Researcher: The binder covers a patch of strands, with a neighbouring loop and short helix, on the bacterial UPF0235 protein A2505_02825.

The target sequence is: MTYLREQADGASVRLSIHVQPKASRTRLAGLHGEALKLCLTSPPVDGKANAAVIKFFAKLFKIPRAAVILTSGEASRDKRLILAGISAAQAEAVLRPLLNPKLTPHADHEAY

The starting minibinder is: MKIYFKYDEDGELVKVKVREGDKDYITKGNADLKPGKEYNVTVLFLDKNEEVKKTIMFTAILPQ

Predicted starting complex, target first:
Amino acid sequence: MTYLREQADGASVRLSIHVQPKASRTRLAGLHGEALKLCLTSPPVDGKANAAVIKFFAKLFKIPRAAVILTSGEASRDKRLILAGISAAQAEAVLRPLLNPKLTPHADHEAY
Amino acid sequence: MKIYFKYDEDGELVKVKVREGDKDYITKGNADLKPGKEYNVTVLFLDKNEEVKKTIMFTAILPQ
């Protein structure tokens, strides 16, 4: 997984994210190159975009926002996050259905 | 080494401090932590290649 990298502590993963702003709703929309494509309703890159990214992944993985750490790309559409306490297997289990429409026919829903 | 300290109240991120070398940077909320209040804390230790070497997660109550 090029967008997902297990960390050396064996208990965290790094996600590579490409943000697509000005979408009709916040959702994962497949891949952008080797990164996860995340559509956001907010304007292009600013503090609101970063907060929306953190909120989305905290909600998706059901972890506190303190466990979602933006480590790179604060002013860029290309961002990297650490999900603390989430293994690579857990992250794949959550993400794989969202990246395969046949497994999740409502993948563009905003609610989770 | 870079160290993130993130503080969370009921799922809401309230403070972020980053220690890099011997300097600290507050990137969210400096005076928002309340004495006597309980916070979820995540501490993340990254090496020079931004690999996570250690993660610590706990709850803490700030002294009054």

What holds them together?

Modeller: All structures and binding effects here are computed, and none is measured. Binder Y4, T42 and L44 pack against target I69, while binder K6, D8 and T42 hydrogen-bond to the target backbone around A66. Further along, binder E51 pairs with target R5, and binder V52 lies against target Q7 to D9.

Researcher: The first step is L46T, in the binder's fourth strand, where leucine grazes target T71. Does it favour or disfavour binding?

Modeller: It is predicted to disfavour binding, and no reliable pose emerges. So light a contact hardly explains that; perhaps the leucine supports the binder's own fold.

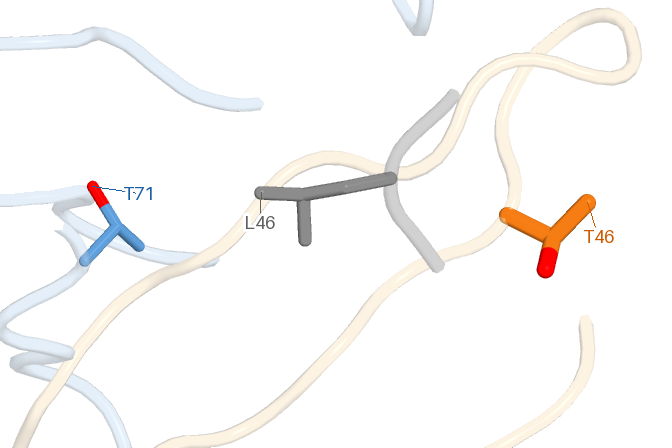
L46T beside target T71, with the old side chain gray, the new one orange and target residues blue. The close-ups each come from a single predicted structure, whose polar contacts are dashed; some don't hold up in repeat predictions, and the text doesn't count them.

Researcher: Take Y4M/K6L/E50L. In the first strand, binder Y4 packs on target I69 and T71, and binder K6 hydrogen-bonds to the backbone of target R65 and V68. Binder E50 brushes target Q7 and T71. Is this a better binder than the running best?

Modeller: No, it is predicted to be poorer, with no dependable pose. Leucine cannot make lysine's side-chain hydrogen bonds, which may matter, but the three mutations cannot be separated.

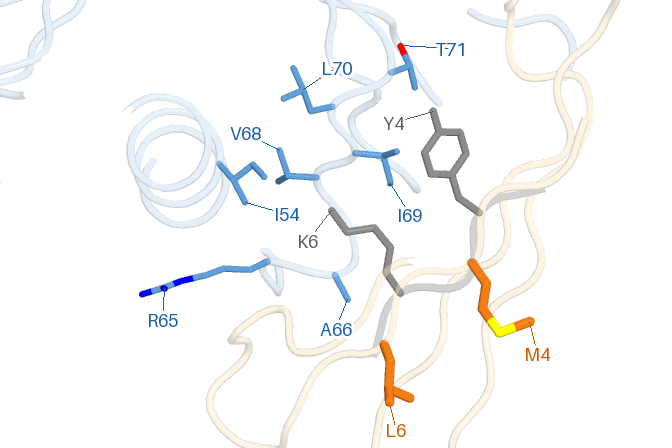
K6L and Y4M near target R65, V68, I69 and T71.

Researcher: In the fifth strand, binder T55 hydrogen-bonds to target D9 and S12. Is T55E worse at binding?

Modeller: Yes, worse in the prediction, and its placement is uncertain. Glutamate probably suits this spot badly, replacing a hydrogen-bond donor with a negative charge beside an aspartate.

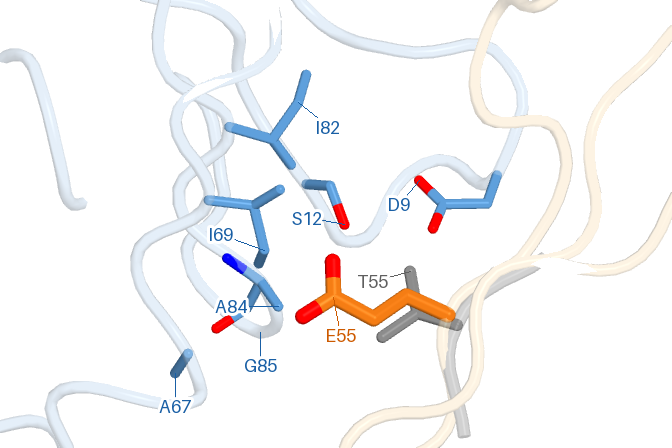
T55E near target D9 and S12.

Researcher: E9V/D10E changes two binder loop residues with no lasting target contact. Stronger or weaker?

Modeller: Stronger, as modelled, so it becomes the running best. Neither new residue holds the target, but the pose shifts: binder K17 reaches the backbone of target R65 and V68, and binder Y4 leaves target I69 and T71. Any effect seems indirect, perhaps through loop shape.

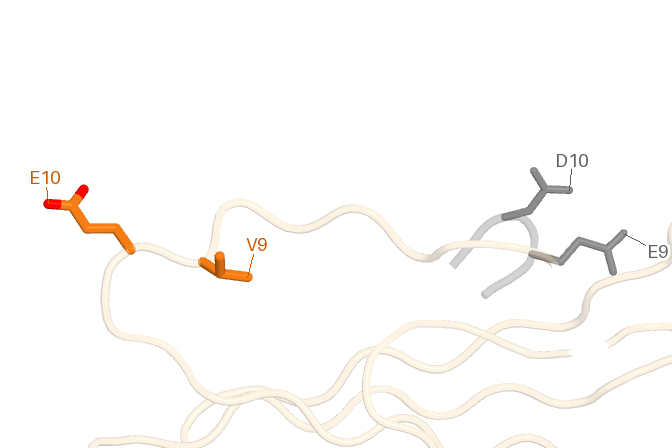
E9V and D10E, with no target residue close enough to draw.

Researcher: Binder N40, in the fourth strand, just reaches target A66. Is N40P worse at binding the target?

Modeller: No, it is predicted to be better, and it is kept. The proline packs on target P64, and the pose moves again, restoring the binder Y4 contacts and releasing binder K17. A rigid, nonpolar ring may suit this edge of the site.

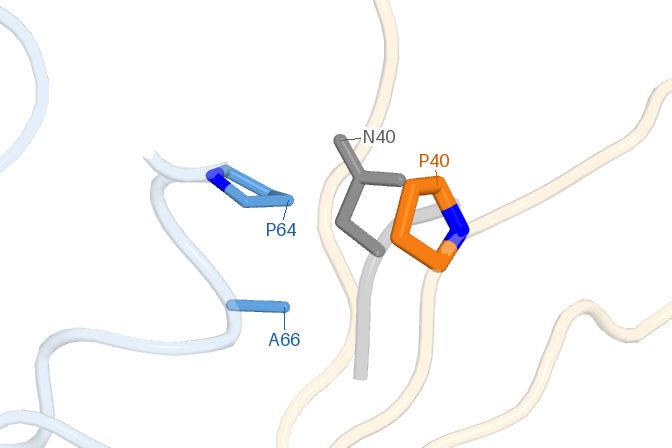
N40P beside target P64 and A66.

Researcher: In G11L/D22N/K53I, binder G11 skims target R65, binder D22 has no steady contact, and binder K53 skims target A8 and D9. Should it go into affinity maturation?

Modeller: No, it is predicted to undermine binding badly. Without a trustworthy pose, I cannot blame any one mutation.

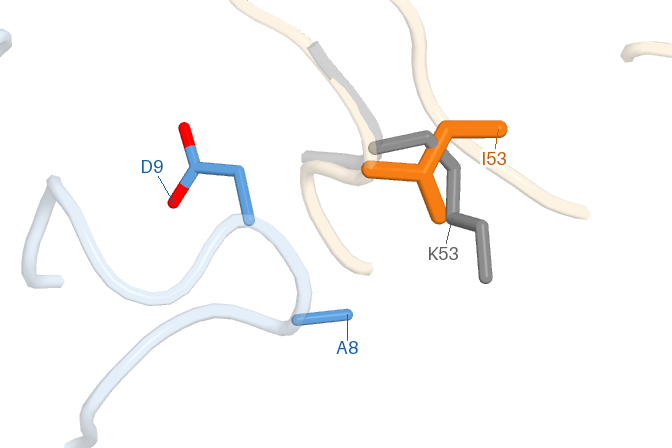
K53I near target A8 and D9.

Researcher: F5L/G11L/K15R combines that loop leucine with changes at two binder strand positions lacking steady target contacts. Does it favour binding?

Modeller: It strongly disfavours predicted binding, again without a reliable pose. G11L is common to both sets, but this does not isolate it.

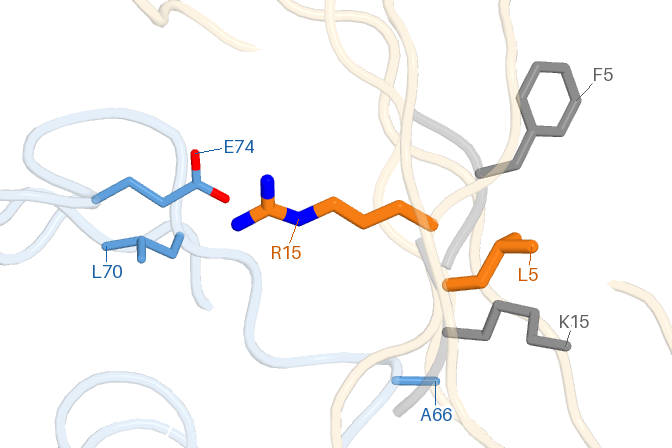
K15R and F5L, with target A66, L70 and E74.

Researcher: Binder V41, in the fourth strand, grazes target A66. Does V41G make a better binder?

Modeller: No, a poorer one by prediction. Glycine still grazes that alanine, but binder V9 and E12 lose backbone hydrogen bonds to target R65, and binder K6 leaves target V68. Removing the side chain may loosen the sheet that supports this pose.

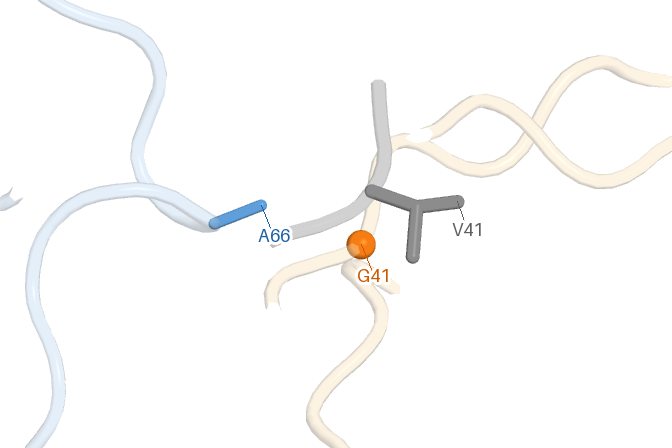
V41G beside target A66.

Researcher: What about K15R/M57R? Binder K15 has no steady partner, and binder M57, in the fifth strand, packs on target A84. Is it worse at binding?

Modeller: Yes, far worse in the model, with no convincing pose. A charge may fit poorly against that alanine, though either mutation could be responsible.

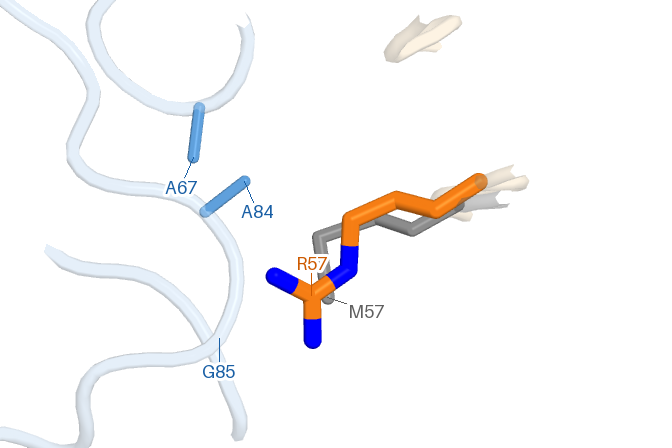
M57R near target A67, A84 and G85.

Researcher: Next is G11L/Y39S/V41G. Binder G11 and V41 lightly touch target R65 and A66 respectively, and binder Y39 has no steady contact. Stronger or weaker?

Modeller: Much stronger, the prediction says, and all three carry forward. In a shifted pose, binder L11 packs on target helix residues N50, A51 and I54, and its backbone hydrogen-bonds to target R65. Binder K15 pairs with target E74, binder K28 and N30 meet target T71 and A66, and binder Y4 lets go. Binder S39 and G41 add no contacts. The leucine plausibly supplies a hydrophobic anchor, but it appeared in losing sets and V41G lost alone, so the credit belongs to the combination.

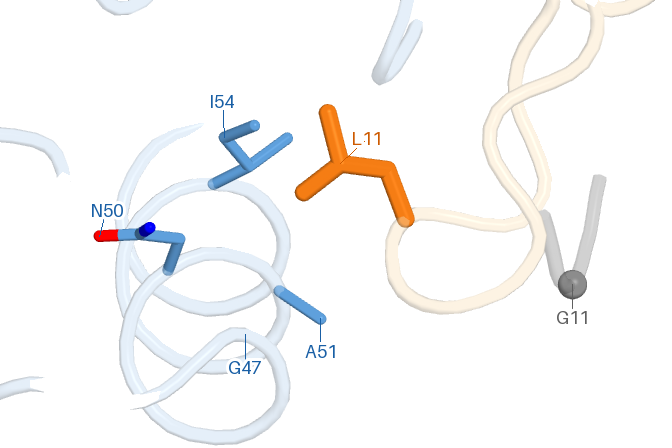
G11L with target G47, N50, A51 and I54.

Researcher: Binder K15, in the second strand, now forms a salt bridge with target E74. Is K15R alone worse at binding the target?

Modeller: No, it is computed to be better, and it stays. The bridge persists, binder L13 gains packing on target N50 and binder V52 on target D9, while binder E50 loses a bridge to target R80. Arginine's broad charged group may engage the glutamate better. Its earlier appearances came with other mutations, before this bridge existed.

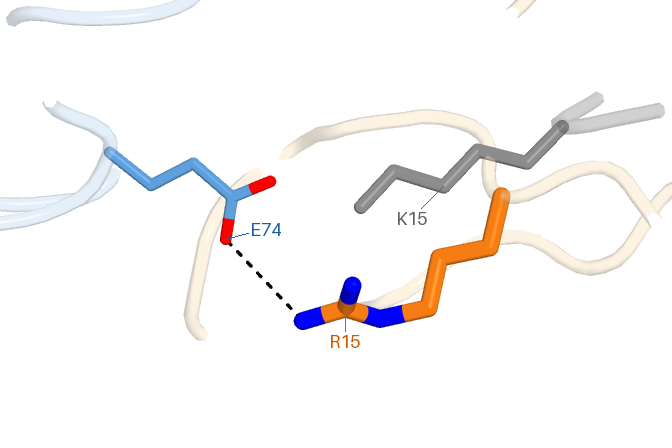
K15R beside target E74.

Researcher: Binder E10, in the loop, only brushes target G47. Should E10D go into maturation?

Modeller: No, predicted binding falls sharply. Aspartate makes no steady contact, binder L11 loses its backbone hydrogen bond to target N50 and its packing on target E74, and binder E12 leaves target G47. Gains at binder P40 and E50 do not compensate. The charge is unchanged, so length or backbone preference probably matters.

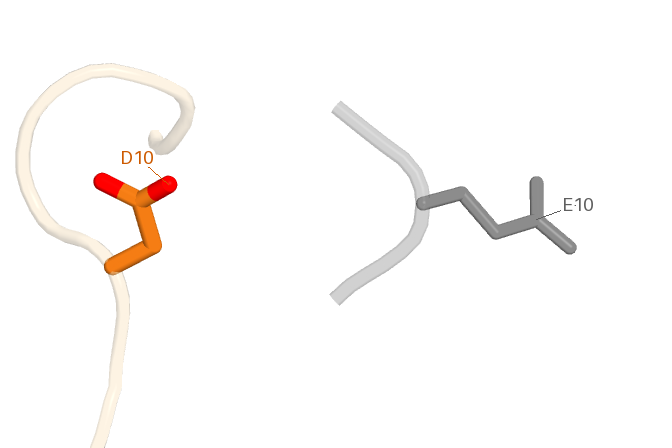
E10D, with no target residue close enough to draw.

Researcher: Binder K53, in the fifth strand, grazes target D9. Does K53I alone favour binding?

Modeller: It disfavours binding in the model. Isoleucine skims target A8 and D9, so the contacts explain little. Losing a positive charge near the aspartate is one possibility.

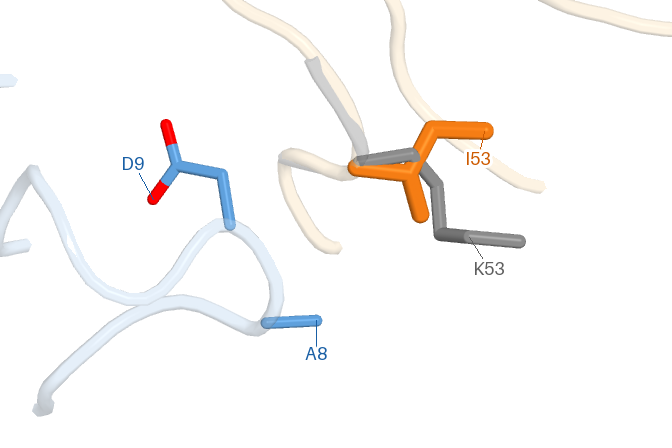
K53I beside target A8 and D9.

Researcher: Binder L13, in the second strand, packs on target N50, L70 and E74. Is L13Q a better binder?

Modeller: No, it is expected to be poorer. Glutamine keeps the first two contacts but loses the third, and its polar tip probably suits target L70 less well.

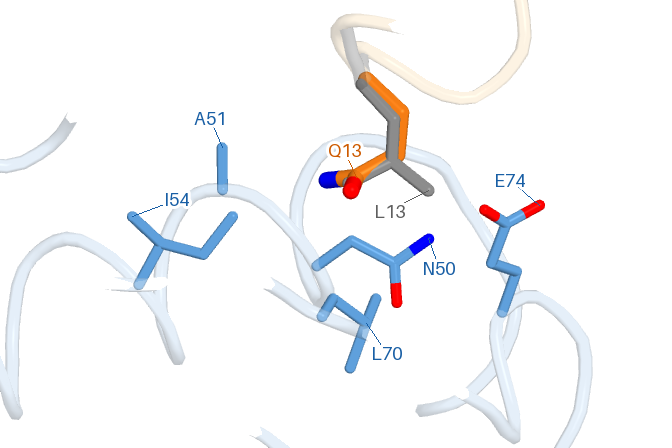
L13Q among target N50, L70 and E74.

Researcher: E10G removes the binder side chain that brushes target G47. Is it worse at binding?

Modeller: Yes, far worse by prediction. Binder L11 and E12 lose the same contacts as with aspartate, although binder E12 finds a salt bridge with target R65. Together, the two variants suggest that glutamate helps position this loop.

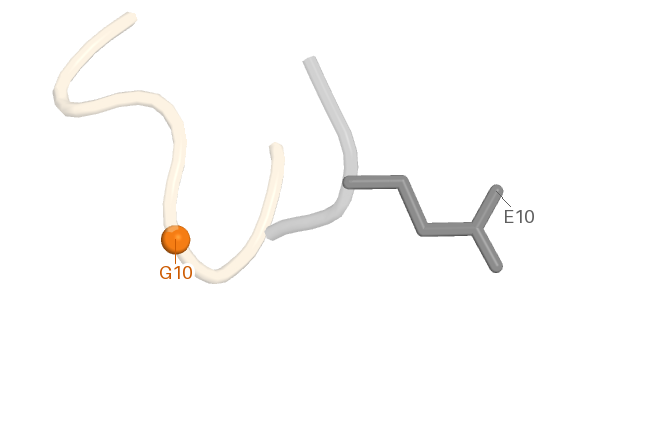
E10G, with no target residue near enough to show.

Researcher: Binder N30, in the third strand, hydrogen-bonds to the backbone of target R65 and V68 and packs on target A66. Is N30V stronger or weaker?

Modeller: Weaker, as modelled. Valine keeps the packing but cannot make those hydrogen bonds. The loop also rearranges: binder L11 and E12 lose those same contacts, while binder E10 engages target G47 and binder L11 packs on target N50. Both changes may contribute.

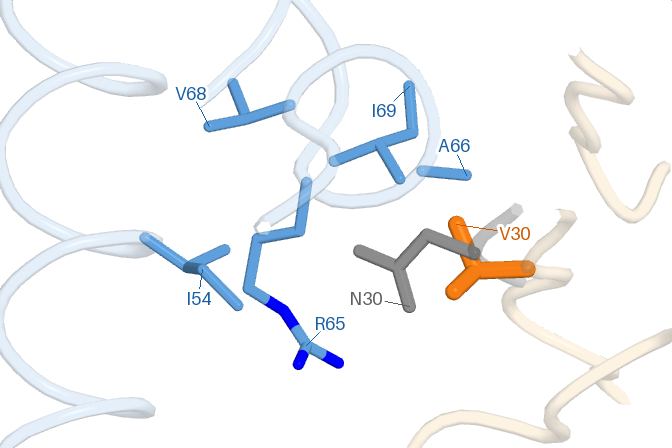
N30V near target R65, A66 and V68.

Researcher: N30K offers a different donor in place of that asparagine. Is it worse at binding the target?

Modeller: Yes, it is predicted to be much worse. Lysine keeps the hydrogen bonds and packing, and binder P40 gains target P64, yet the binder L11 and E12 contacts go again. Hydrogen bonding alone seems insufficient; asparagine's compact shape may let the loop settle too.

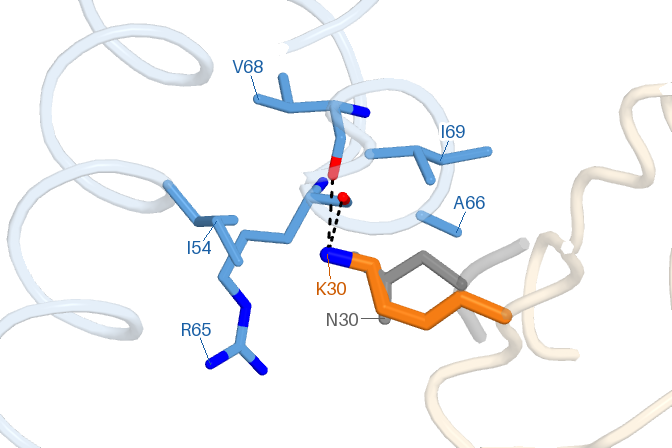
N30K near target R65, A66 and V68.

Researcher: In D22N/K53I/M57R, binder D22 has no steady contact, binder K53 grazes target D9, and binder M57 packs on target A84. Should it go into maturation?

Modeller: No, it seems to undermine predicted binding. Binder N22 and I53 make no steady contact, and binder R57 only skims target A67, A84 and G85. Binder N30 gains target I69, while binder E12 leaves target G47. Lost methionine packing may contribute, but K53I already loses alone.

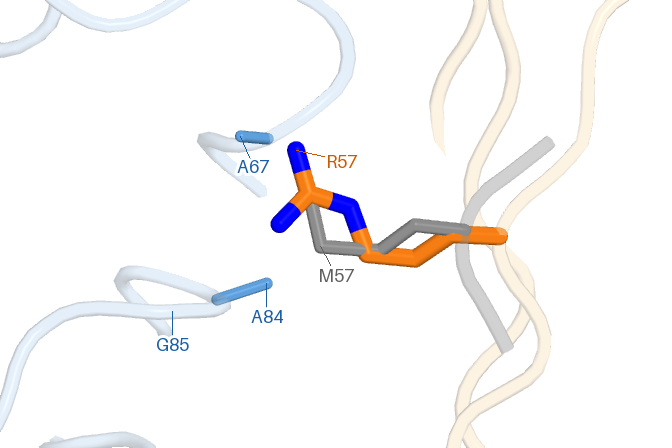
M57R with target A67, A84 and G85.

Researcher: Which design comes out best overall?

Modeller: The one carrying E9V/D10E/G11L/K15R/Y39S/N40P/V41G. It has a confident modelled interface and is predicted to bind far better than the start.

Its sequence is: MKIYFKYDVELELVRVKVREGDKDYITKGNADLKPGKESPGTVLFLDKNEEVKKTIMFTAILPQ

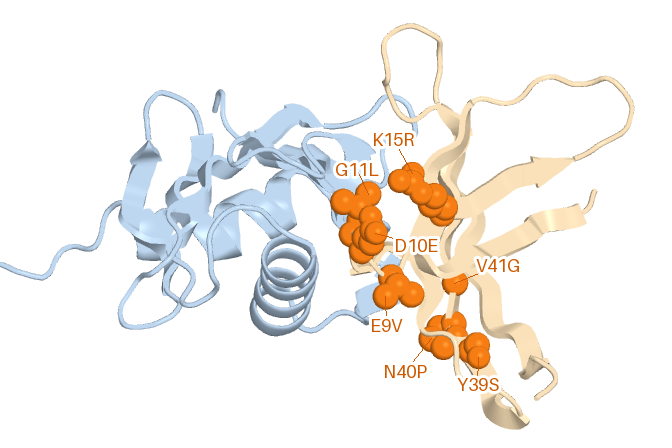
The final complex, with the target pale blue, the binder pale orange and side chains that differ from the start as orange spheres.

Researcher: What does this target want from a binder?

Modeller: Around target G47, N50, L70 and E74, the predictions favour glutamate at binder 10, leucine at 13 and arginine at 15, with leucine at 11 as part of its combination. At the exposed backbone of target R65 and V68, they favour a compact hydrogen-bond donor, asparagine at binder 30, with proline at binder 40 nearby.

The modelled interface also rests on binder T42 and L44 against target I69, binder V52 along target Q7 to D9, binder T55 bonding to target D9, and binder M57 on target A84. Binder D32 and E51 pair with target R65 and R5. Of these, only 55 was tested alone.

The predictions argue against shortening binder E10, making binder L13 polar, putting valine or lysine at binder 30, or placing an acid at binder 55. They also favour keeping binder L46 and K53 despite their faint contacts, and reassessing mutations whenever the pose shifts.